Biochemist: Which surface of the target does this binder cover?

Structural biologist: Mostly a run of beta strands and the loops beside them, on an NHL repeat-containing protein from Rotaria magnacalcarata. The structures and binding effects we discuss all come from computation, and none from experiment.

Biochemist: Here is the target: MDERRYLYVSDYVKHEVRRYQLGEKNGTLVAGGNGQGDELNQLNYPAYLFVDRDHSVYVSDWNNHCVMKWVEDAKEGIVVAGGQGHGNALTQLNSPLGLFVDTLGALYVADQGNQRVMRWTQGAKQGTVIVGGNEIGSGENQFNFPIGLSFDRHGNIYVVDHSNHRVQRFSIEKDL

And the starting design, a 68-residue minibinder: MNTIYFPAGSDQIAFVYLDEDGKQFGATISKEEFPEEIKDQIWEFSVEDDELILKNEKKTIRLKLTEI

Predicted complex (target, then binder):
């Protein structure tokens, strides 16, 4: 068990993610760092992060409209959601932000530009809409600028619905 | 030393903190909360209790860490 404390920081301007071991002065490059762009070793305005148990870093690659996974020590990332241009098809994302990966490896992403939360199971070629996707608005199944995601231990998803000034809670089915 | 930059198109910057037990916590900074004079500057950082603390010679910023 690794008993160290880490801080992961998405450096939007440098188009990289660095990990810092607390108590030490220097960070380590863990994603991007090869200039701004859409190549697999690059990022384009990386926004949100999630770190899995194997220390892989998932990054919402905001201006590439995809989510990237960088395995620890990898020299390039893997596209795990989106990456088919920005848009609202189930294969696409638009300006993705908040992320979460569950213990089964399913990725949840706040697809901010489409006002929806999507789930992408491992290896899936497209996602499914979990909540939202019912146009921008303040209704119970609508969002206005959804930015953050979190889950509780009971499987409820919490969405920070920024421009409606609220956090919404949804129960999701475990087998879907 | 690390530089924190706030995205022009995204109103959020995110941090992920992993504690010694492997629990994961997030913090964000919005564009409205971050004055222009603190962009493109080098910040020292630390974690105390449930806060991520960013310091430079001029300012200290405290961000609440929320379990993910």
């Amino acid at each position: 068990m690794d008993e160290r404390r880490y801080l992961y920081v998405s450096d939007y301007v440098k188009h990289e993610v660095r990990r810092y071991q607390l108590g030490e002065k220097n960070g380590t490059l863990v994603a991007g760092g090869n200039g701004q762009g859409d190549e697999l070793n690059q990022l384009n305005y990386p926004a949100y992060l999630f770190v899995d148990r194997d220390h892989s870093v998932y990054v919402s690659d905001w201006n590439n409209h995809c989510v990237m996974k960088w395995v620890e020590d990898a020299k390039e990332g893997i596209v795990v959601a989106g990456g088919q241009g920005h848009g609202n098809a189930l294969t696409q994302l638009n300006s993705p932000l908040g992320l979460f990966v569950d213990t089964l490896g399913a990725l949840y992403v706040a697809d901010q530009g489409n006002q929806r939360v999507m789930r992408w199971t491992q290896g899936a070629k497209q996602g499914t809409v979990i909540v939202g996707g019912n146009e921008i608005g303040s209704g119970e199944n609508q969002f206005n600028f959804p930015i953050g995601l979190s889950f509780d231990r009971h499987g409820n998803i919490y969405v920070v619905d920024h421009s409606n000034h609220r956090v919404q809670r949804f129960s999701i089915e475990k087998d879907l | 030393m690390n530089t924190i930059y706030f995205p022009a198109g995204s109103d959020q910057i995110a941090f992920v903190y992993l504690d010694e037990d492997g629990k994961q916590f997030g913090a964000t900074i919005s564009k409205e909360e971050f004055p222009e004079e603190i962009k493109d500057q080098i910040w020292e950082f630390s974690v105390e209790d449930d806060e991520l603390i960013l310091k430079n010679e001029k300012k200290t910023i405290r961000l609440k860490l929320t379990e993910i």

Every mutation is in the binder, and each step is compared with the current lead, initially this design. What happens with glutamate in place of Ala8, histidine in place of Leu18 and leucine in place of Glu20?

Structural biologist: The design ranks far worse, and no reliable bound arrangement emerges. Leu18, in the binder's second strand, pairs its backbone with target Tyr6 and rests against that residue. In the loops, binder Glu20 lies against target Glu3 and Arg5, while Ala8 has no consistent partner. Losing a hydrophobic side chain and an acid near arginine could both hurt, but their effects can't be separated.

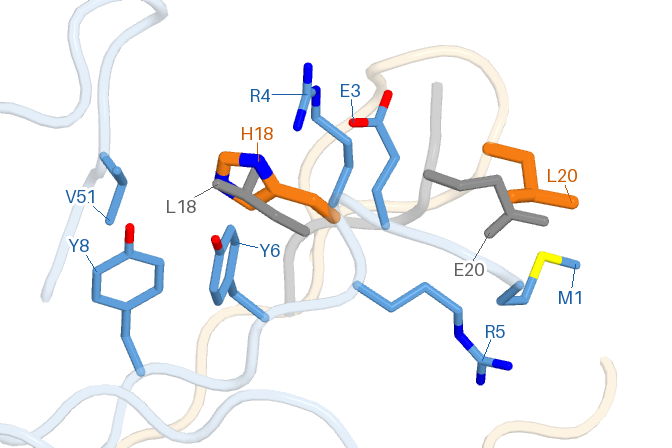
Histidine at binder position 18 and leucine at 20 near target Glu3, Arg5, Tyr6 and Tyr8, with old side chains gray, new ones orange and target residues blue. These views use one predicted model apiece and draw its polar contacts as dashes; the text goes by what most predictions agree on, which may be fewer bonds.

Biochemist: What about tyrosine in place of both Phe15 and Phe45?

Structural biologist: Predicted binding is much worse, again without a trustworthy placement. Phe15, in the second strand, touches target Leu7 and Val9; Phe45, in the fourth, touches target Leu7, Tyr20 and Leu22. These greasy surroundings may offer an added hydroxyl no partner. The starting design stays.

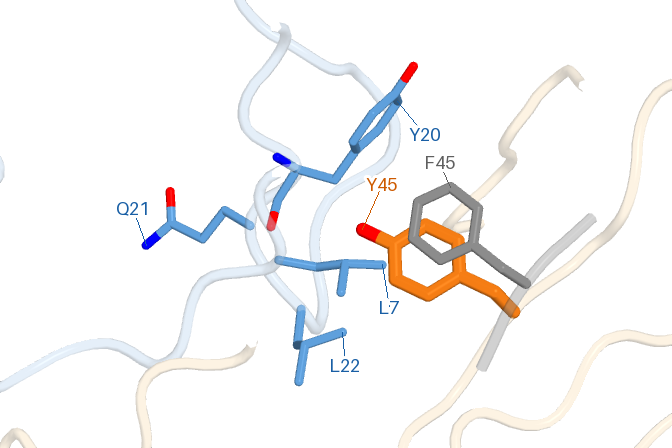
Tyrosine in place of binder Phe45, with target Leu7, Tyr20, Gln21 and Leu22.

Biochemist: And leucine in place of Gln12?

Structural biologist: The modelled interaction gets stronger, making this the current lead. From the second strand, glutamine only grazes target Tyr48, whereas leucine settles against it, plausibly because a nonpolar side chain suits the aromatic ring. Binder Val16 also gains contact with target Tyr8 and Val51.

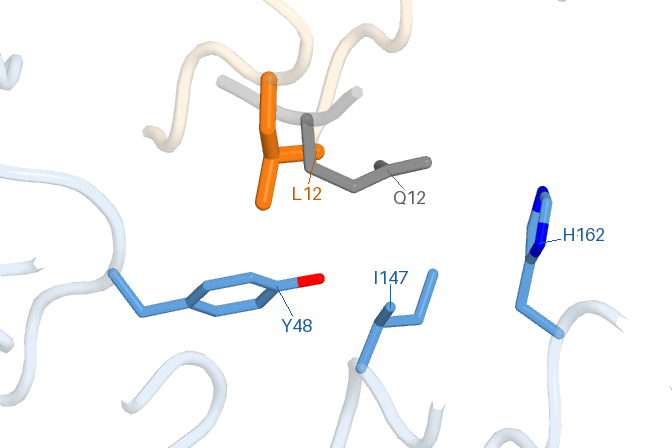
Leucine in place of binder Gln12, with target Tyr48, Ile147 and His162.

Biochemist: Next, threonine in place of Ser10 and isoleucine in place of Leu18?

Structural biologist: That ranks better, and both carry forward. Thr10, in a loop, brushes target Val13, where serine has no regular contact. Ile18 keeps the backbone pairing with target Tyr6 and the contact with target Tyr8 that leucine has in the current lead. Its branched side chain may favor the strand shape, though neither mutation is tested alone.

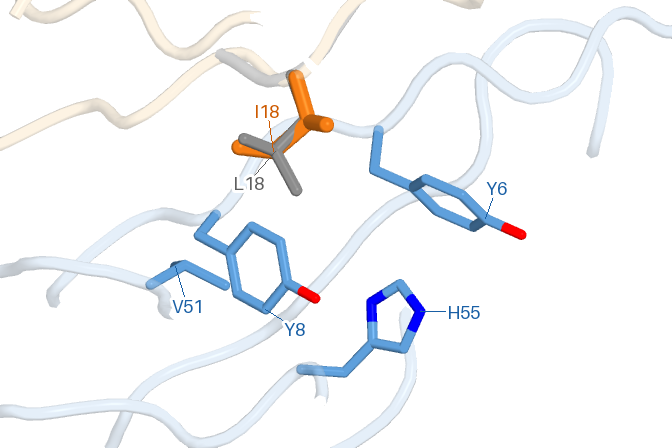
Isoleucine in place of binder Leu18, with target Tyr6, Tyr8, Val51 and His55.

Biochemist: How about leucine in place of Ile4 and histidine in place of Ala14?

Structural biologist: The pair is predicted to bind better and joins the current lead. In the first strand, either residue at position 4 touches target Tyr20. In the second, His14 keeps alanine's backbone bonding to target Ser10, but also reaches target Tyr48 and Leu49 and hydrogen-bonds to the latter's backbone. A ring that both packs and bonds is a plausible explanation, though unproven. Binder Leu12 meanwhile trades target Tyr48 for Tyr12.

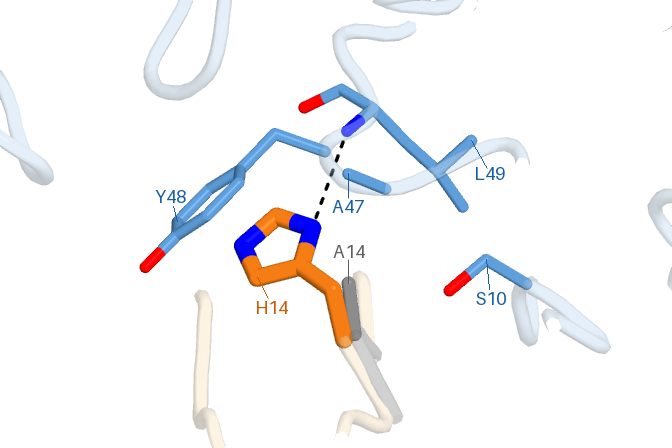
Histidine in place of binder Ala14, with target Ser10, Ala47, Tyr48 and Leu49.

Biochemist: Suppose we have valine in place of Ile18 and glutamine in place of Thr28.

Structural biologist: It ranks worse, so neither is kept. Val18 retains the contacts with target Tyr6 and Tyr8. Gln28, in the third strand, leans on and hydrogen-bonds to target Tyr48, which threonine only skims. The contacts don't explain the decline.

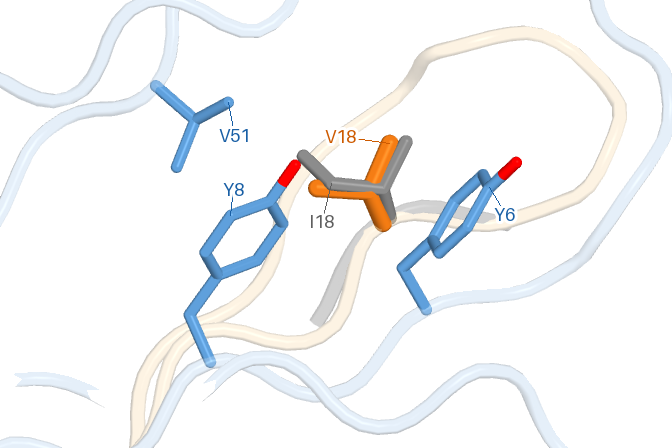
Valine in place of binder Ile18, with target Tyr6, Tyr8 and Val51.

Biochemist: What does arginine do in place of both Leu4 and His14?

Structural biologist: The modelled interaction weakens, and the current lead stands. Arg4 loses leucine's contact with target Tyr20. Arg14 still pairs with target Ser10 and touches Tyr48, but gives up histidine's packing and hydrogen bond at target Leu49. The binder shifts, and its Asn2 loses hydrogen bonds to target Gly23 and Glu24. Long, charged side chains may fit these sites poorly.

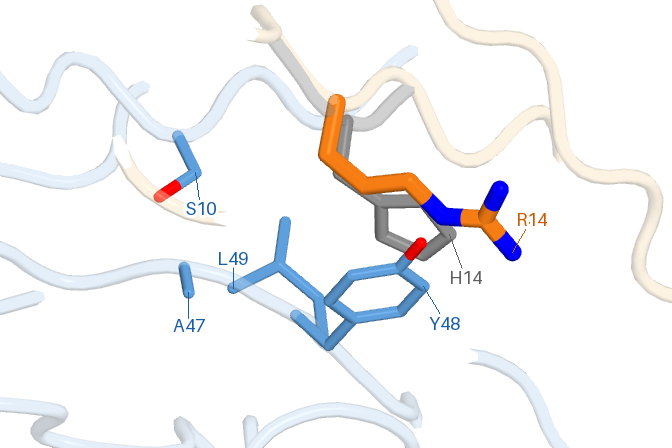
Arginine in place of binder His14, with target Ser10, Ala47, Tyr48 and Leu49.

Biochemist: And asparagine in place of Asp11, with arginine in place of Phe45?

Structural biologist: Predicted binding is worse, and both are dropped. Asn11, in a loop, meets target Tyr12 more fully than aspartate does. Arg45 still touches target Leu7 and Tyr20, even hydrogen-bonding to the tyrosine, but loses Leu22. The binder moves, and its Asn2 again releases target Gly23 and Glu24. A new bond may be poor compensation for putting charge in a hydrophobic patch.

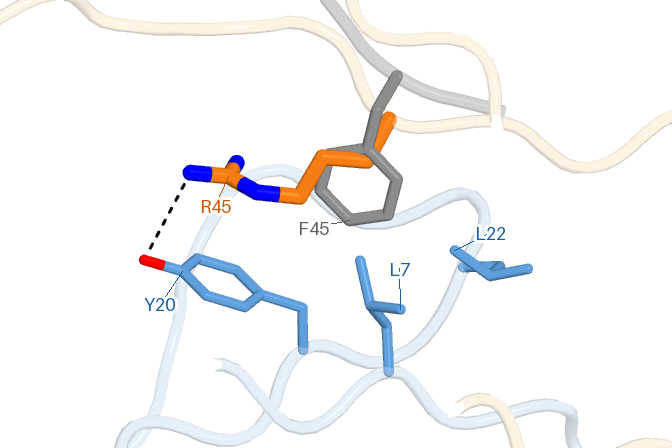
Arginine in place of binder Phe45, with target Leu7, Tyr20 and Leu22.

Biochemist: What of glutamine in place of Gly26 and threonine in place of Lys39?

Structural biologist: This ranks better and becomes the current lead. Gln26 extends from the third strand to brush target Leu149 and Ser150, where glycine has no lasting contact. Position 39, in a loop, has no consistent target partner either way. The extra reach may help, but so might a change within the binder's fold.

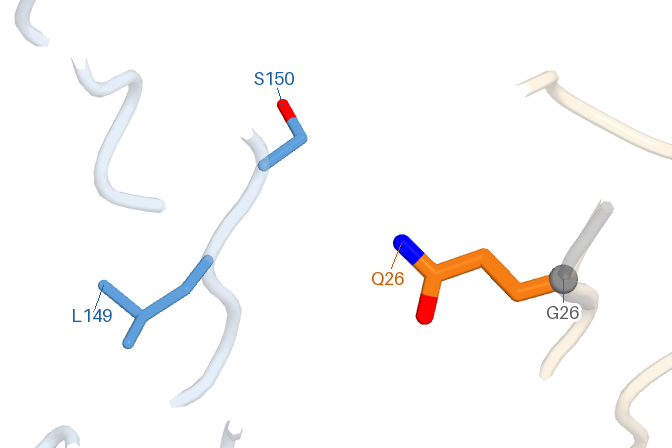
Glutamine in place of binder Gly26, with target Leu149 and Ser150.

Biochemist: Then aspartate in place of Glu33 and isoleucine in place of Val47?

Structural biologist: The ranking is essentially unchanged, so the current lead remains. Neither acid in that loop engages the target. In the fourth strand, Ile47 keeps valine's contact with target Leu22 but loses its backbone hydrogen bond to target Arg5, suggesting that this bond is dispensable.

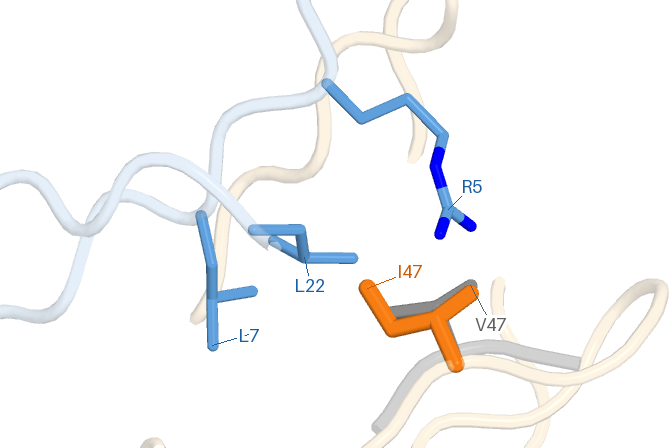
Isoleucine in place of binder Val47, with target Arg5, Leu7 and Leu22.

Biochemist: How do methionine in place of Leu12 and histidine in place of Ile13 fare?

Structural biologist: The modelled interaction gets much weaker, and neither stays. Leu12 by now touches target Ala47 and Tyr48; methionine keeps only Tyr48. His13 hydrogen-bonds to the backbone of target Ser10, where isoleucine just grazes Val9 and Ser10. Replacing two branched residues might unsettle the second strand, but the contacts hardly account for so large a drop.

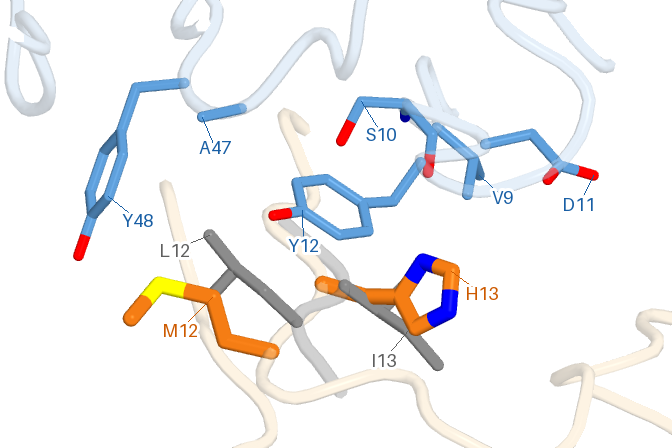
Methionine at binder position 12 and histidine at 13, with target Val9, Ser10, Asp11, Tyr12, Ala47 and Tyr48.

Biochemist: What about alanine in place of Met1 and glutamate in place of Gln24?

Structural biologist: That is predicted to bind worse and is set aside. Either terminal residue only skims target Glu24 and Lys25. In the binder's third strand, Gln24 lies against target Phe50 and Val51 and hydrogen-bonds to the Val51 backbone; glutamate loses both the bond and Phe50. Unlike glutamine, charged glutamate has no side-chain hydrogen to donate, which may be why.

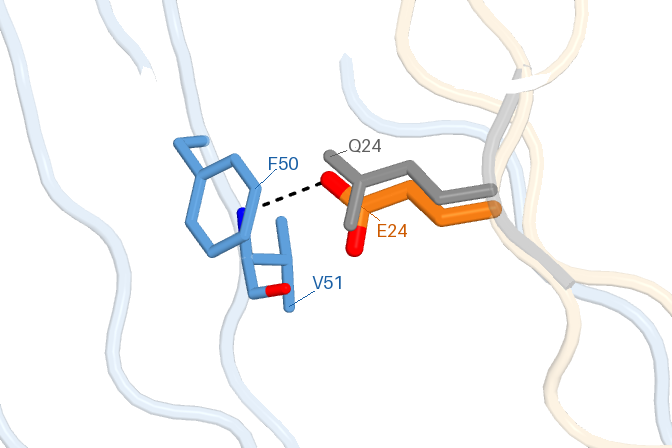
Glutamate in place of binder Gln24, with target Phe50 and Val51.

Biochemist: Now isoleucine in place of Phe6, methionine in place of Ser30 and leucine in place of Ile61?

Structural biologist: The modelled interaction strengthens, and all three enter the current lead. Met30, in the third strand, reaches target Phe145, which serine does not; its flexible, sulfur-containing chain suits an aromatic partner. Ile6, in the first strand, gives up phenylalanine's contact with target Val9, and position 61, in the sixth, has no regular target contact before or after. Binder Asn2 also gains a bond to target Gln21's backbone. The credit belongs to the set.

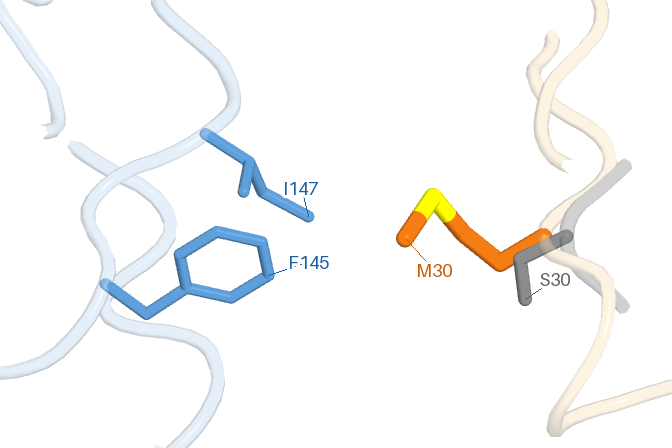
Methionine in place of binder Ser30, with target Phe145 and Ile147.

Biochemist: And asparagine in place of Thr3, threonine in place of Tyr17 and leucine in place of Met30?

Structural biologist: These rank far worse and are discarded. Tyr17, in the second strand, hydrogen-bonds to target Arg5 and lies against it and Leu22; threonine merely brushes target Tyr6 and Leu7. Neighboring Ile18 loses its backbone pairing with target Tyr6, so the ring may help hold the strands together. Leu30 leaves target Phe145 and only grazes Ile147 and His162. Position 3 touches the target lightly either way.

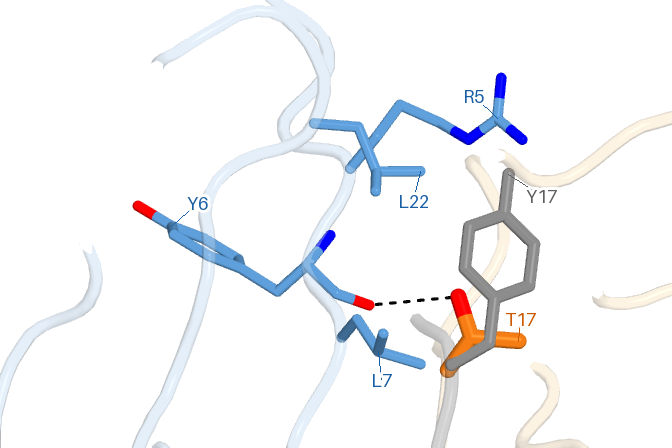
Threonine in place of binder Tyr17, with target Arg5, Tyr6, Leu7 and Leu22.

Biochemist: What happens with tyrosine in place of Val16, leucine in place of Phe45 and tyrosine in place of Val47?

Structural biologist: Predicted binding is far worse, so the current lead holds. Tyr16 keeps valine's backbone pairing with target Tyr8 and contact with Leu49, adding target Phe50, Val51 and a hydrogen bond to Val51's backbone. But binder Gln24 loses its own hold on Phe50 and that backbone, as if displaced. Leu45 falls short of target Leu22, while Tyr47 touches it but loses the bond to target Arg5.

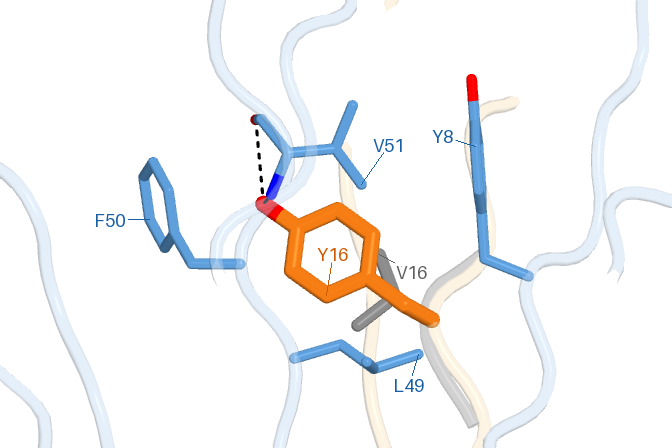
Tyrosine in place of binder Val16, with target Tyr8, Leu49, Phe50 and Val51.

Biochemist: How about asparagine in place of Gln24, glycine in place of Asp40 and leucine in place of Val47?

Structural biologist: The design ranks worse, and none is retained. The shorter Asn24 keeps target Phe50 and the bond to Val51's backbone, but no longer nestles against Val51. Leu47 keeps target Leu22, while target Arg5 loses its hydrogen bonds to binder positions 47 and 17 and its contact with binder Glu20. Gly40, like aspartate, has no target partner but could loosen the fourth strand. Any of these may contribute.

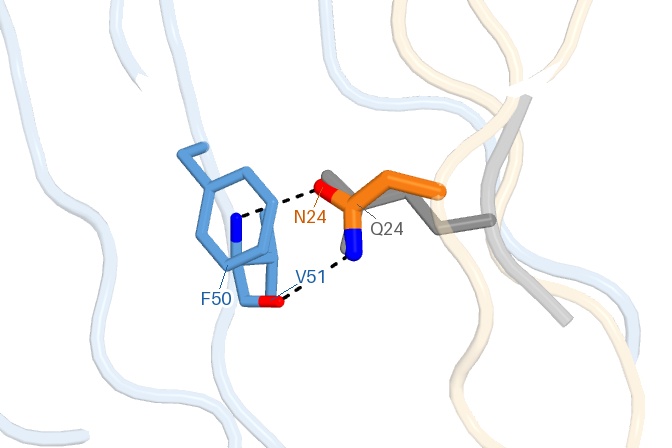
Asparagine in place of binder Gln24, with target Phe50 and Val51.

Biochemist: And isoleucine in place of both Leu4 and Leu12?

Structural biologist: Predicted binding is about level, and the leucines stay. Ile4 meets target Tyr20 more fully, and Ile12 adds target Tyr12 to Ala47 and Tyr48. Both positions seem to accept either isomer.

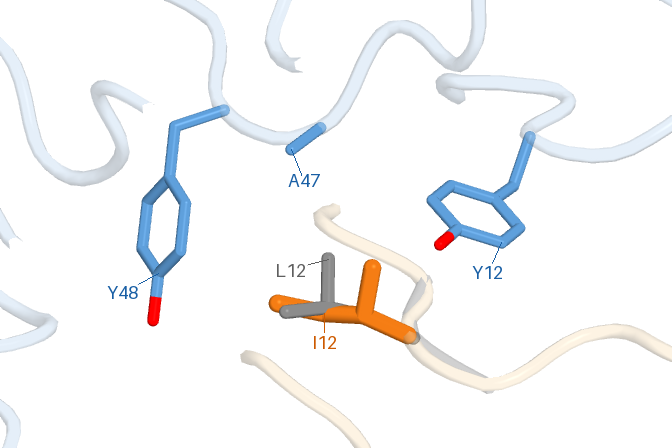
Isoleucine in place of binder Leu12, with target Tyr12, Ala47 and Tyr48.

Biochemist: Which design comes out best overall?

Structural biologist: The one that gains Ile6, Met30 and Leu61, on top of Leu4, Thr10, Leu12, His14, Ile18, Gln26 and Thr39. It ranks far better than the start, with a confidently predicted interface.

Its sequence is: MNTLYIPAGTDLIHFVYIDEDGKQFQATIMKEEFPEEITDQIWEFSVEDDELILKNEKKTLRLKLTEI

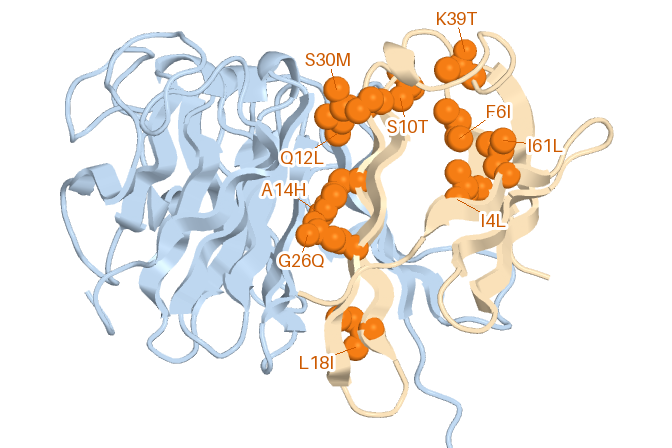
The final complex, with the target pale blue, the binder pale orange and side chains that differ from the start as orange spheres.

Biochemist: So what does this target want from a binder?

Structural biologist: The predictions favor a strand whose positions 14, 16 and 18 pair backbones with target Ser10, Tyr8 and Tyr6. Along it, they favor leucine or isoleucine at 12 by target Tyr48, histidine at 14 by Leu49, compact valine at 16, tyrosine at 17 against Arg5 and isoleucine at 18. Binder Phe15 and Phe45 cover the hydrophobic patch around target Leu7, with valine or isoleucine at 47 beside Leu22.

Farther out, the favored design has binder Asn2 and Gln24 bonding to target backbone, Gln26 now bonding to target Leu149's backbone, and Met30 against target Phe145.

The predictions argue against charge at binder positions 4, 14, 24 and 45, hydroxyls on those two phenylalanines, bulk at 16 and a small residue at 17. Those warnings come from combined mutations, so each is tentative. Avoid judging by added hydrogen bonds alone: several designs gain one and still rank worse.